# Designing a minibinder against a SnoaL-like domain-containing protein

Our target is a SnoaL-like domain-containing protein.

Target sequence: MPTMPSRATTEVIHQFNKAFVDHDPDLLIGLVGTDCVMEAIQPAPEGERVEGGGACLAFWQALAEDHATQFEPEQIDIAGDRATIRWRYRFGAGETDYVRGVNLMRVADGVIVEALGYSKTPASEAVPLATTIGA

Starting minibinder: NRSEERAEVFFLAMELIFEMVLFETRIRNSRLTPRRIRYLLRRLEEIMQEFRELRRRGAELEDFQEALRELLELQREFDRQ

In silico complex, binder last:
Amino acid sequence: MPTMPSRATTEVIHQFNKAFVDHDPDLLIGLVGTDCVMEAIQPAPEGERVEGGGACLAFWQALAEDHATQFEPEQIDIAGDRATIRWRYRFGAGETDYVRGVNLMRVADGVIVEALGYSKTPASEAVPLATTIGA
Amino acid sequence: NRSEERAEVFFLAMELIFEMVLFETRIRNSRLTPRRIRYLLRRLEEIMQEFRELRRRGAELEDFQEALRELLELQREFDRQ
């Protein structure tokens, strides 16, 4: 097996995702770098930017505590110090009551230092694609 | 319709969480007196508690729009400092 980095990126990302899956904000303590930056999935076009580990931690803890939504990781791809997290956030009991998105993560020295969020466009803002039906 | 409105609630709720966290940071990093900072943080906590209640009871989009208006009003009060 290849040698894993000190506090492996896989371990950091797994614990990060677990905080949201389990609604356990305490799992995030110690995972966020002092100079961490993140970009939220909204608003267009850039997404709101948060700079600083304290603010990033506070946002992620508030999100983890929110039982009105349920985080569902779909796939995690790790490449060195970077990870791609494909996810769903379920907002209702219906089979399609979710938003799909992706987080582009960077880990350095065993802590998260960058998280860039993107999501699928809501249906009300969708641009017609190859599925335009006589429209 | 219901699913679309629930999605709208999801995005607005995320916006509210984000804005409340950013505003808390702005208050704590301001040059206001500690007493004024504590007052504003208490007002913000009241809005955050209202938000959590709205989430717990599955409130409607209009309720979250009202919470956003309350937050924006407090932000304007802060900006006038």

Every structure and outcome here comes from computational prediction, and none has been measured.

## The binder's first helix

We begin with two binder substitutions, R6F and F18Y, and predicted binding is weaker than for the starting design, our reference. Binder R6 originally lies against target F91 and forms a salt bridge with D97, while binder F18 touches target A40, E48, V50 and F59. The mutant cannot be placed reliably, so either the lost charge or the added hydroxyl could be responsible.

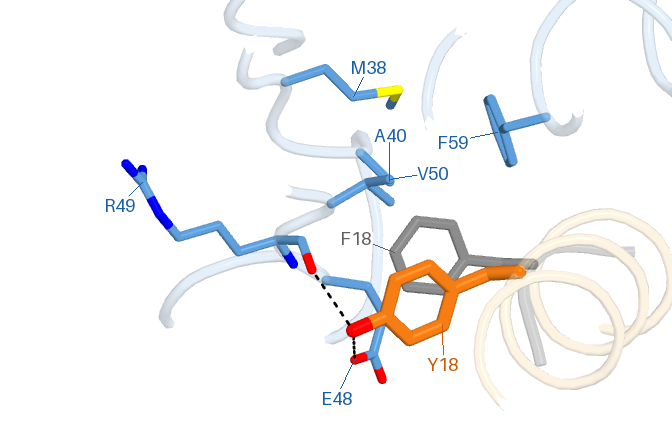
F18Y, with the old side chain in gray, the new one in orange, and target M38, A40, E48, R49, V50 and F59 in blue. Dashes in these pictures mark polar contacts in a single prediction; a bond that most other predictions lack is treated as absent in the text.

Next we pair R6Y with F10K, and predicted affinity falls. Besides giving up the arginine, we lose a binder ring that rests on target T69, Y89, F91 and V99. No dependable pose emerges. Lysine seems ill suited to that largely nonpolar patch, but the pair does not separate the two effects.

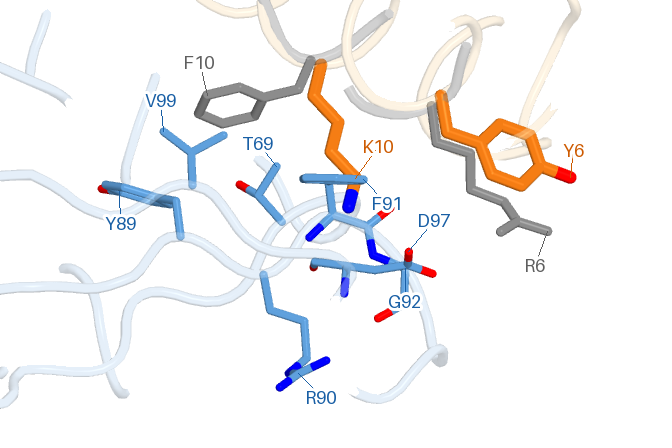
F10K and R6Y, laid onto the earlier design's pose, near target T69, Y89, F91, D97 and V99.

Now take I17W alone, which is predicted to bind far worse. In the reference, binder I17 contacts F59 on a target helix. The mutant's placement is uncertain, so we can only infer that a broad, rigid indole is hard to fit here.

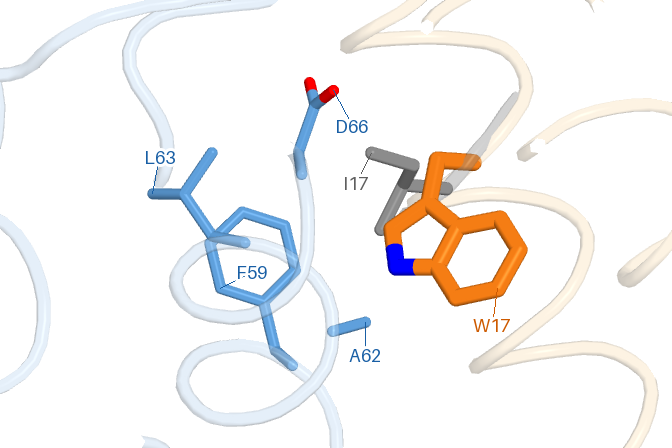
I17W beside target F59, A62, L63 and D66.

At the same position we try I17M, and predicted affinity rises. Where isoleucine reaches only target F59, methionine also meets A62, L63 and D66. Its unbranched, flexible chain can plausibly follow the helix surface in a way that neither isoleucine nor tryptophan can. This mutant becomes the reference.

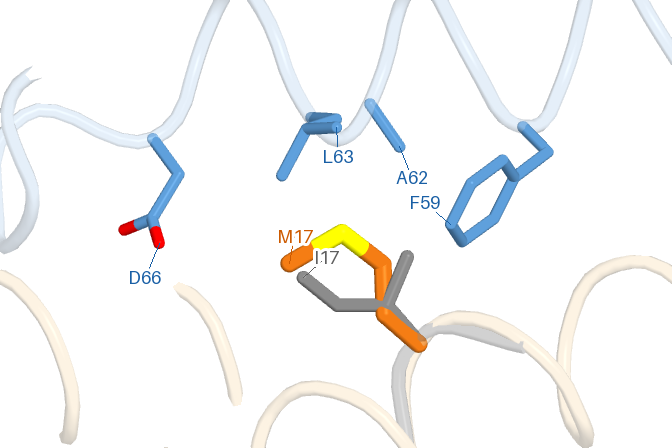
I17M with target F59, A62, L63 and D66.

What about F10L? Predicted binding is far weaker. The binder's phenylalanine spans target T69, Y89, F91 and V99, and with leucine there is no trustworthy complex to inspect. Since leucine is also hydrophobic, the site probably needs something more, such as a broad, flat ring to set against the target's aromatics.

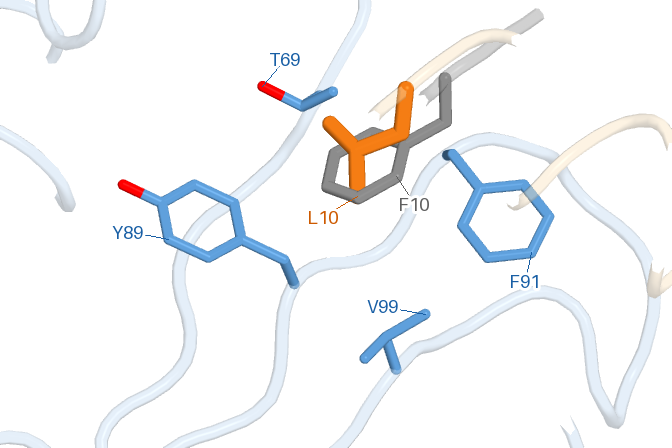
F10L among target T69, Y89, F91 and V99.

## Around target E48 and D66

With E19H and R55N together, predicted affinity falls sharply. Binder E19, on the first helix, sits near the similarly charged target E48. Binder R55, on the second helix, forms a salt bridge with target D66 and leans on A68. Losing that bridge is a reasonable suspect, but two substitutions and an unreliable pose leave the cause open.

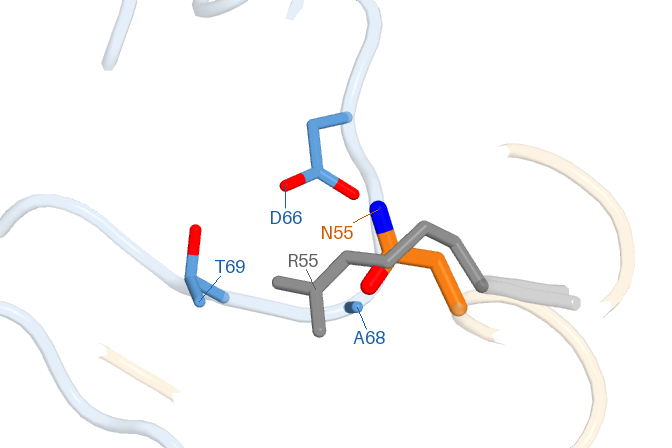
R55N near target D66, A68 and T69.

Our next mutant, F18A, leaves predicted binding about the same. In the current reference, binder F18 covers target M38, A40, E48, V50 and F59, and alanine retains only E48 and F59. Elsewhere, binder F10 picks up target I41 and binder L22 picks up target E48, while binder M17 loses target D66. These shifts may offset the missing ring. The reference keeps F18.

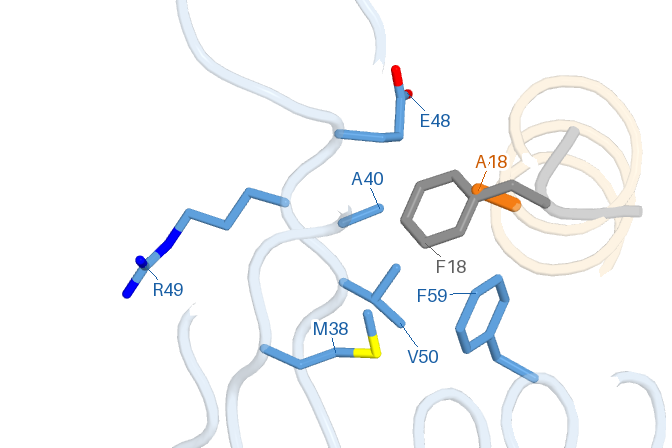
F18A with target M38, A40, E48, R49, V50 and F59.

## The target loops at F91 and P122

Near the start of the first helix we make A7L, and predicted binding is stronger. Alanine touches target F91, whereas leucine reaches both F91 and P122. The larger nonpolar side chain appears to fill space between these loop residues. Binder L22 also gains a contact with target E48. We carry L7 forward.

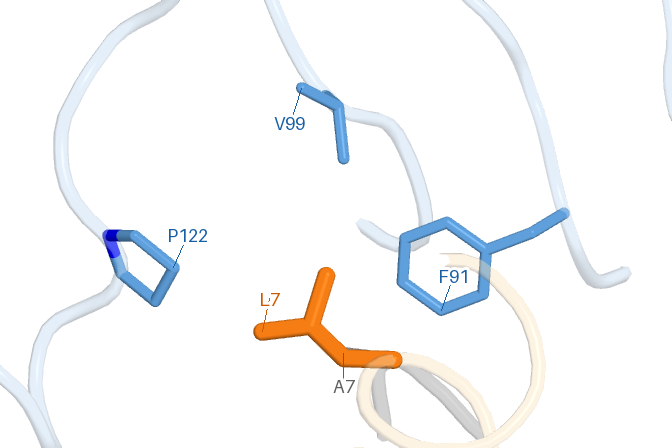
A7L beside target F91, V99 and P122.

From there we go to L7F, which is expected to hurt. The ring keeps leucine's contacts with target F91 and P122 and adds V99, but the hydrogen bond from binder S3 to target D97 disappears. Perhaps the bulk nudges the end of the helix out of position. Notice that touching more of the target need not improve a design. We stay with leucine.

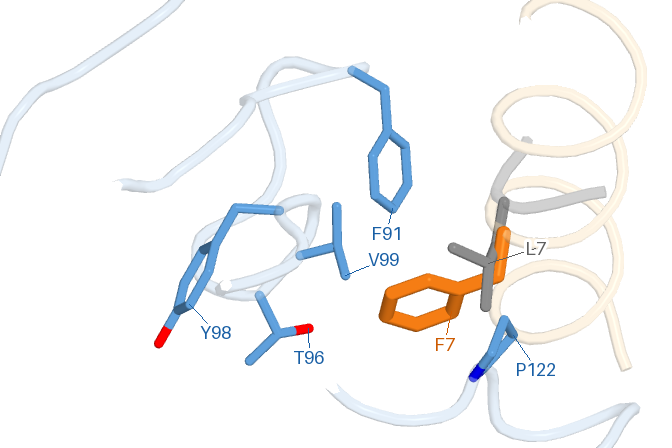
L7F among target F91, T96, Y98, V99 and P122.

One position earlier, the R6M mutant is predicted to bind better. In this reference, binder R6 touches target F91 but no longer makes its original salt bridge with D97. Methionine keeps F91 and adds G92. A likely reading is that it supplies nonpolar packing without bringing an unpaired charge to the interface. M6 joins the reference.

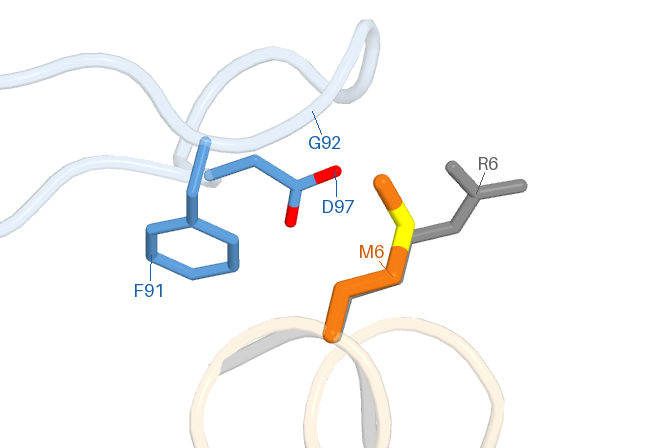
R6M next to target F91, G92 and D97.

## The target surface from E48 to F59

Farther along the first helix, L22V makes little difference to predicted affinity. Binder L22 rests on target E48 and V50, while the shorter valine only grazes V50. Those leucine contacts seem to contribute little, and the reference is unchanged.

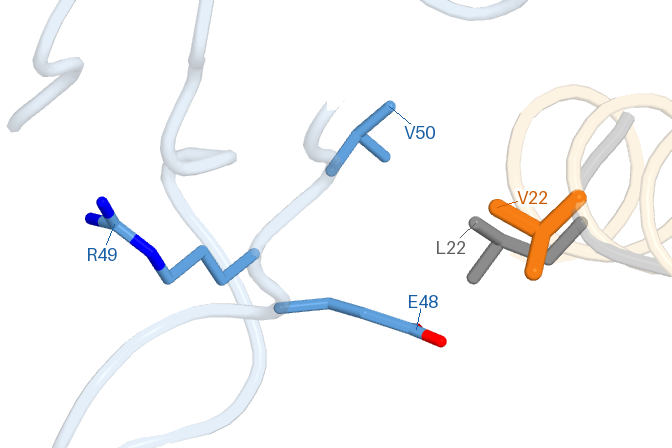
L22V near target E48, R49 and V50.

Now we combine V21A with L22V, and predicted affinity rises. Binder V21 contacts target A55, A58 and F59, and alanine keeps the latter two. Binder V22 trades leucine's packing for a light brush with target V50 and A55. Because L22V alone is neutral, the comparison points to V21A, at least alongside V22. A smaller side chain may let the binder settle against the target helix, though the contacts do not establish that. We keep both substitutions.

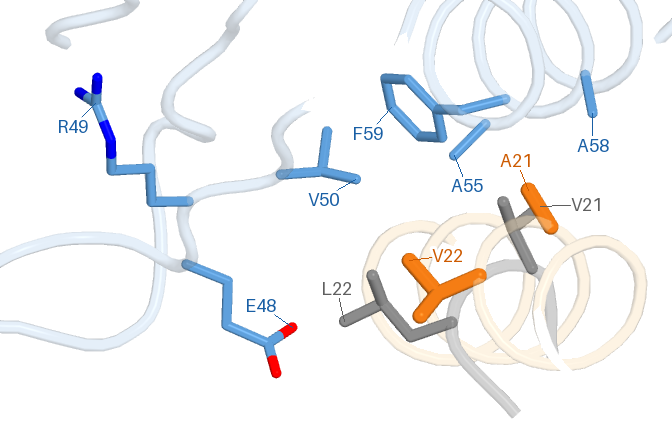
V21A and L22V with target E48, R49, V50, A55, A58 and F59.

Then comes a charge reversal, E19K, and predicted binding is essentially unchanged. The binder's glutamate sits near negatively charged target E48, while lysine packs against that residue and forms a salt bridge. On contacts alone you would expect a gain. Possibly competition from water makes this pairing worth little. E19 stays.

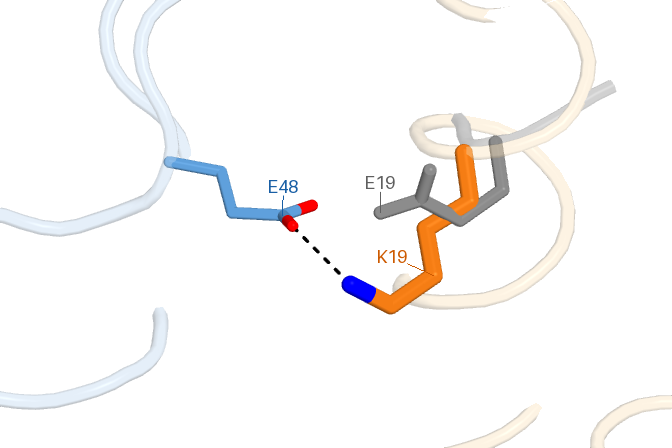
E19K beside target E48.

## The binder's two helices and a loop

We change both helices with V22H and R55Y, and the mutant is predicted to bind far worse. Binder V22 only skims target V50 and A55, whereas binder R55 pairs with target D66 and touches A68. We have no reliable view of the new contacts. Tyrosine cannot replace the positive charge, although histidine may carry its own cost.

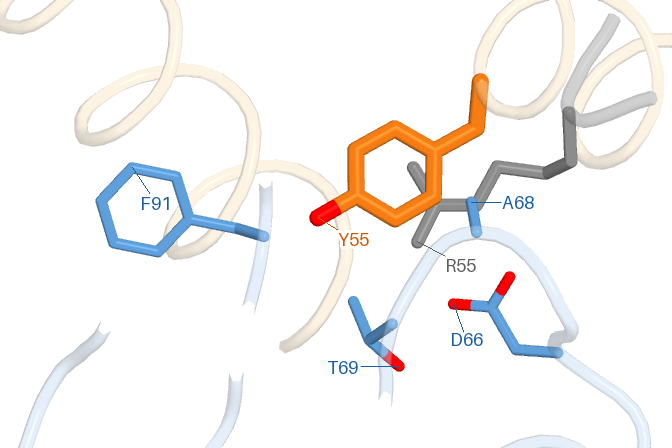
R55Y near target D66, A68, T69 and F91.

In a binder loop we try E60P, and predicted affinity holds roughly level. Neither residue makes a lasting contact with the target. The loop apparently tolerates proline's restricted backbone, but the substitution is not carried forward.

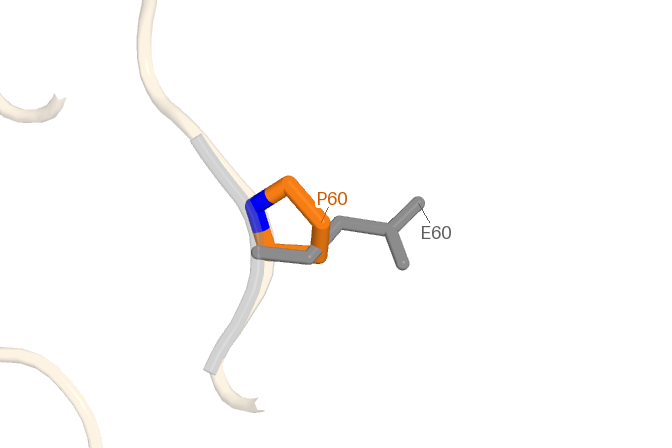
E60P, with no target residue close enough to be drawn.

Back on the second helix, R55Q makes predicted binding much weaker. Arginine offers a salt bridge to target D66 and packing against A68. Glutamine still touches D66 and hydrogen bonds to it, but has no charge and misses A68. A new contact between binder M14 and target F59 does not compensate. This single substitution suggests that arginine's charge, its reach or both matter, which also fits the double mutants that remove it.

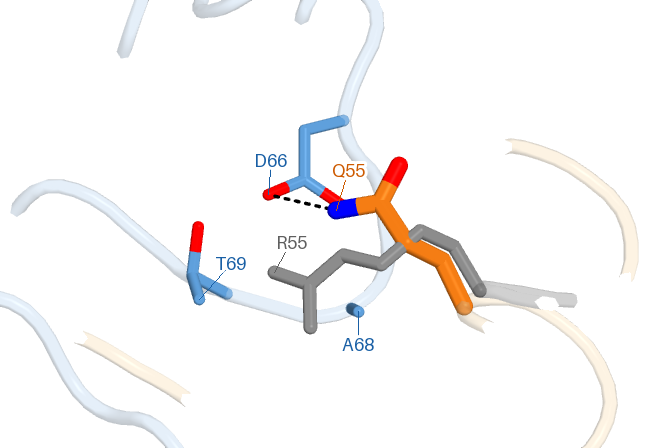
R55Q with target D66, A68 and T69.

## The patches around target Y89 and M38

On the first helix we make F10E, and predicted affinity falls steeply. Of the ring's target partners, T69, Y89, F91 and V99, glutamate keeps only F91, and it brings a negative charge near D66. Its neighbors shift too: binder F11 loses target V99, and binder M14 exchanges target L63 for I41 and F59. Lost packing and repulsion probably both contribute, and the leucine result suggests that losing the ring is costly even without a charge.

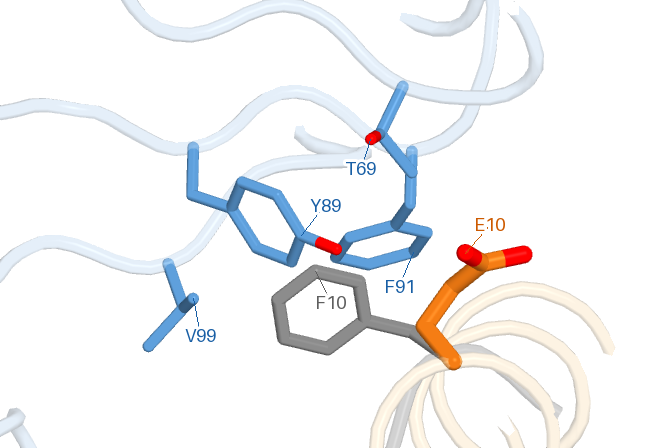
F10E among target T69, Y89, F91 and V99.

Two helical turns along, F18N is predicted to bind worse. Asparagine keeps target E48 and F59 but loses M38, A40 and V50. Alanine keeps those same partners without a penalty in an earlier reference, so lost contacts alone do not explain this. A polar amide may be costly to bury on this mostly nonpolar surface, or the intervening substitutions may make the ring more important. We retain F18.

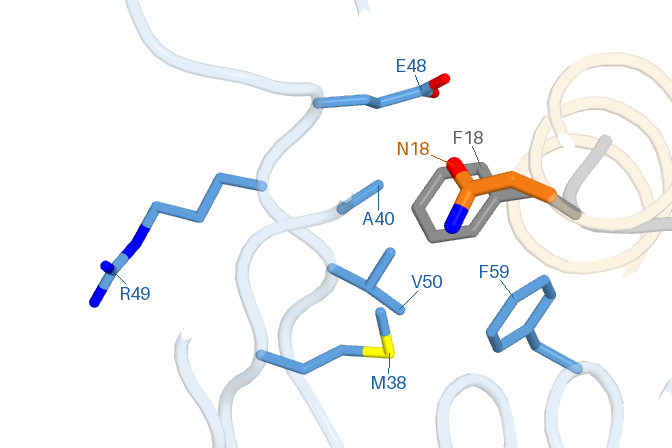
F18N with target M38, A40, E48, R49, V50 and F59.

## The whole interface

Our best design carries R6M, A7L, I17M, V21A and L22V. Its predicted binding is far stronger than that of the starting design, and its interface is modelled with confidence.

Final sequence: NRSEEMLEVFFLAMELMFEMAVFETRIRNSRLTPRRIRYLLRRLEEIMQEFRELRRRGAELEDFQEALRELLELQREFDRQ

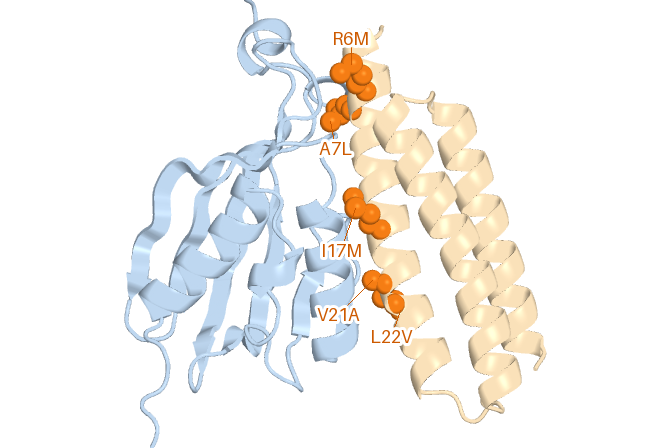
The final complex, with the target in pale blue, the binder in pale orange and the side chains that differ from the start as orange spheres.

So what does this target want? The predictions favor a largely hydrophobic face on the binder's first helix, supported by an arginine on the second. The clearest preferences are binder F10, against target T69, Y89, F91 and V99, and binder R55, paired with target D66. Every mutant replacing either is predicted to bind worse. Binder F11 and M14 also pack against the target and binder S3 hydrogen bonds to it, though none of these is tested directly.

Around those anchors, the predictions favor a close match in size and shape. That means methionine at binder position 6 beside target F91 and G92, leucine at 7 reaching target P122, and flexible methionine at 17 along target F59, A62 and L63. At binder position 21 they favor a small alanine, tested only together with V22. Position 18 accepts phenylalanine or, in an earlier background, alanine, while the single substitutions at 19, 22 and 60 change little.

The choices to avoid, because they are expected to hurt, are bulky rings at binder positions 7 and 17, a polar amide at 18, a smaller or charged side chain at 10, and a neutral replacement for the arginine at 55.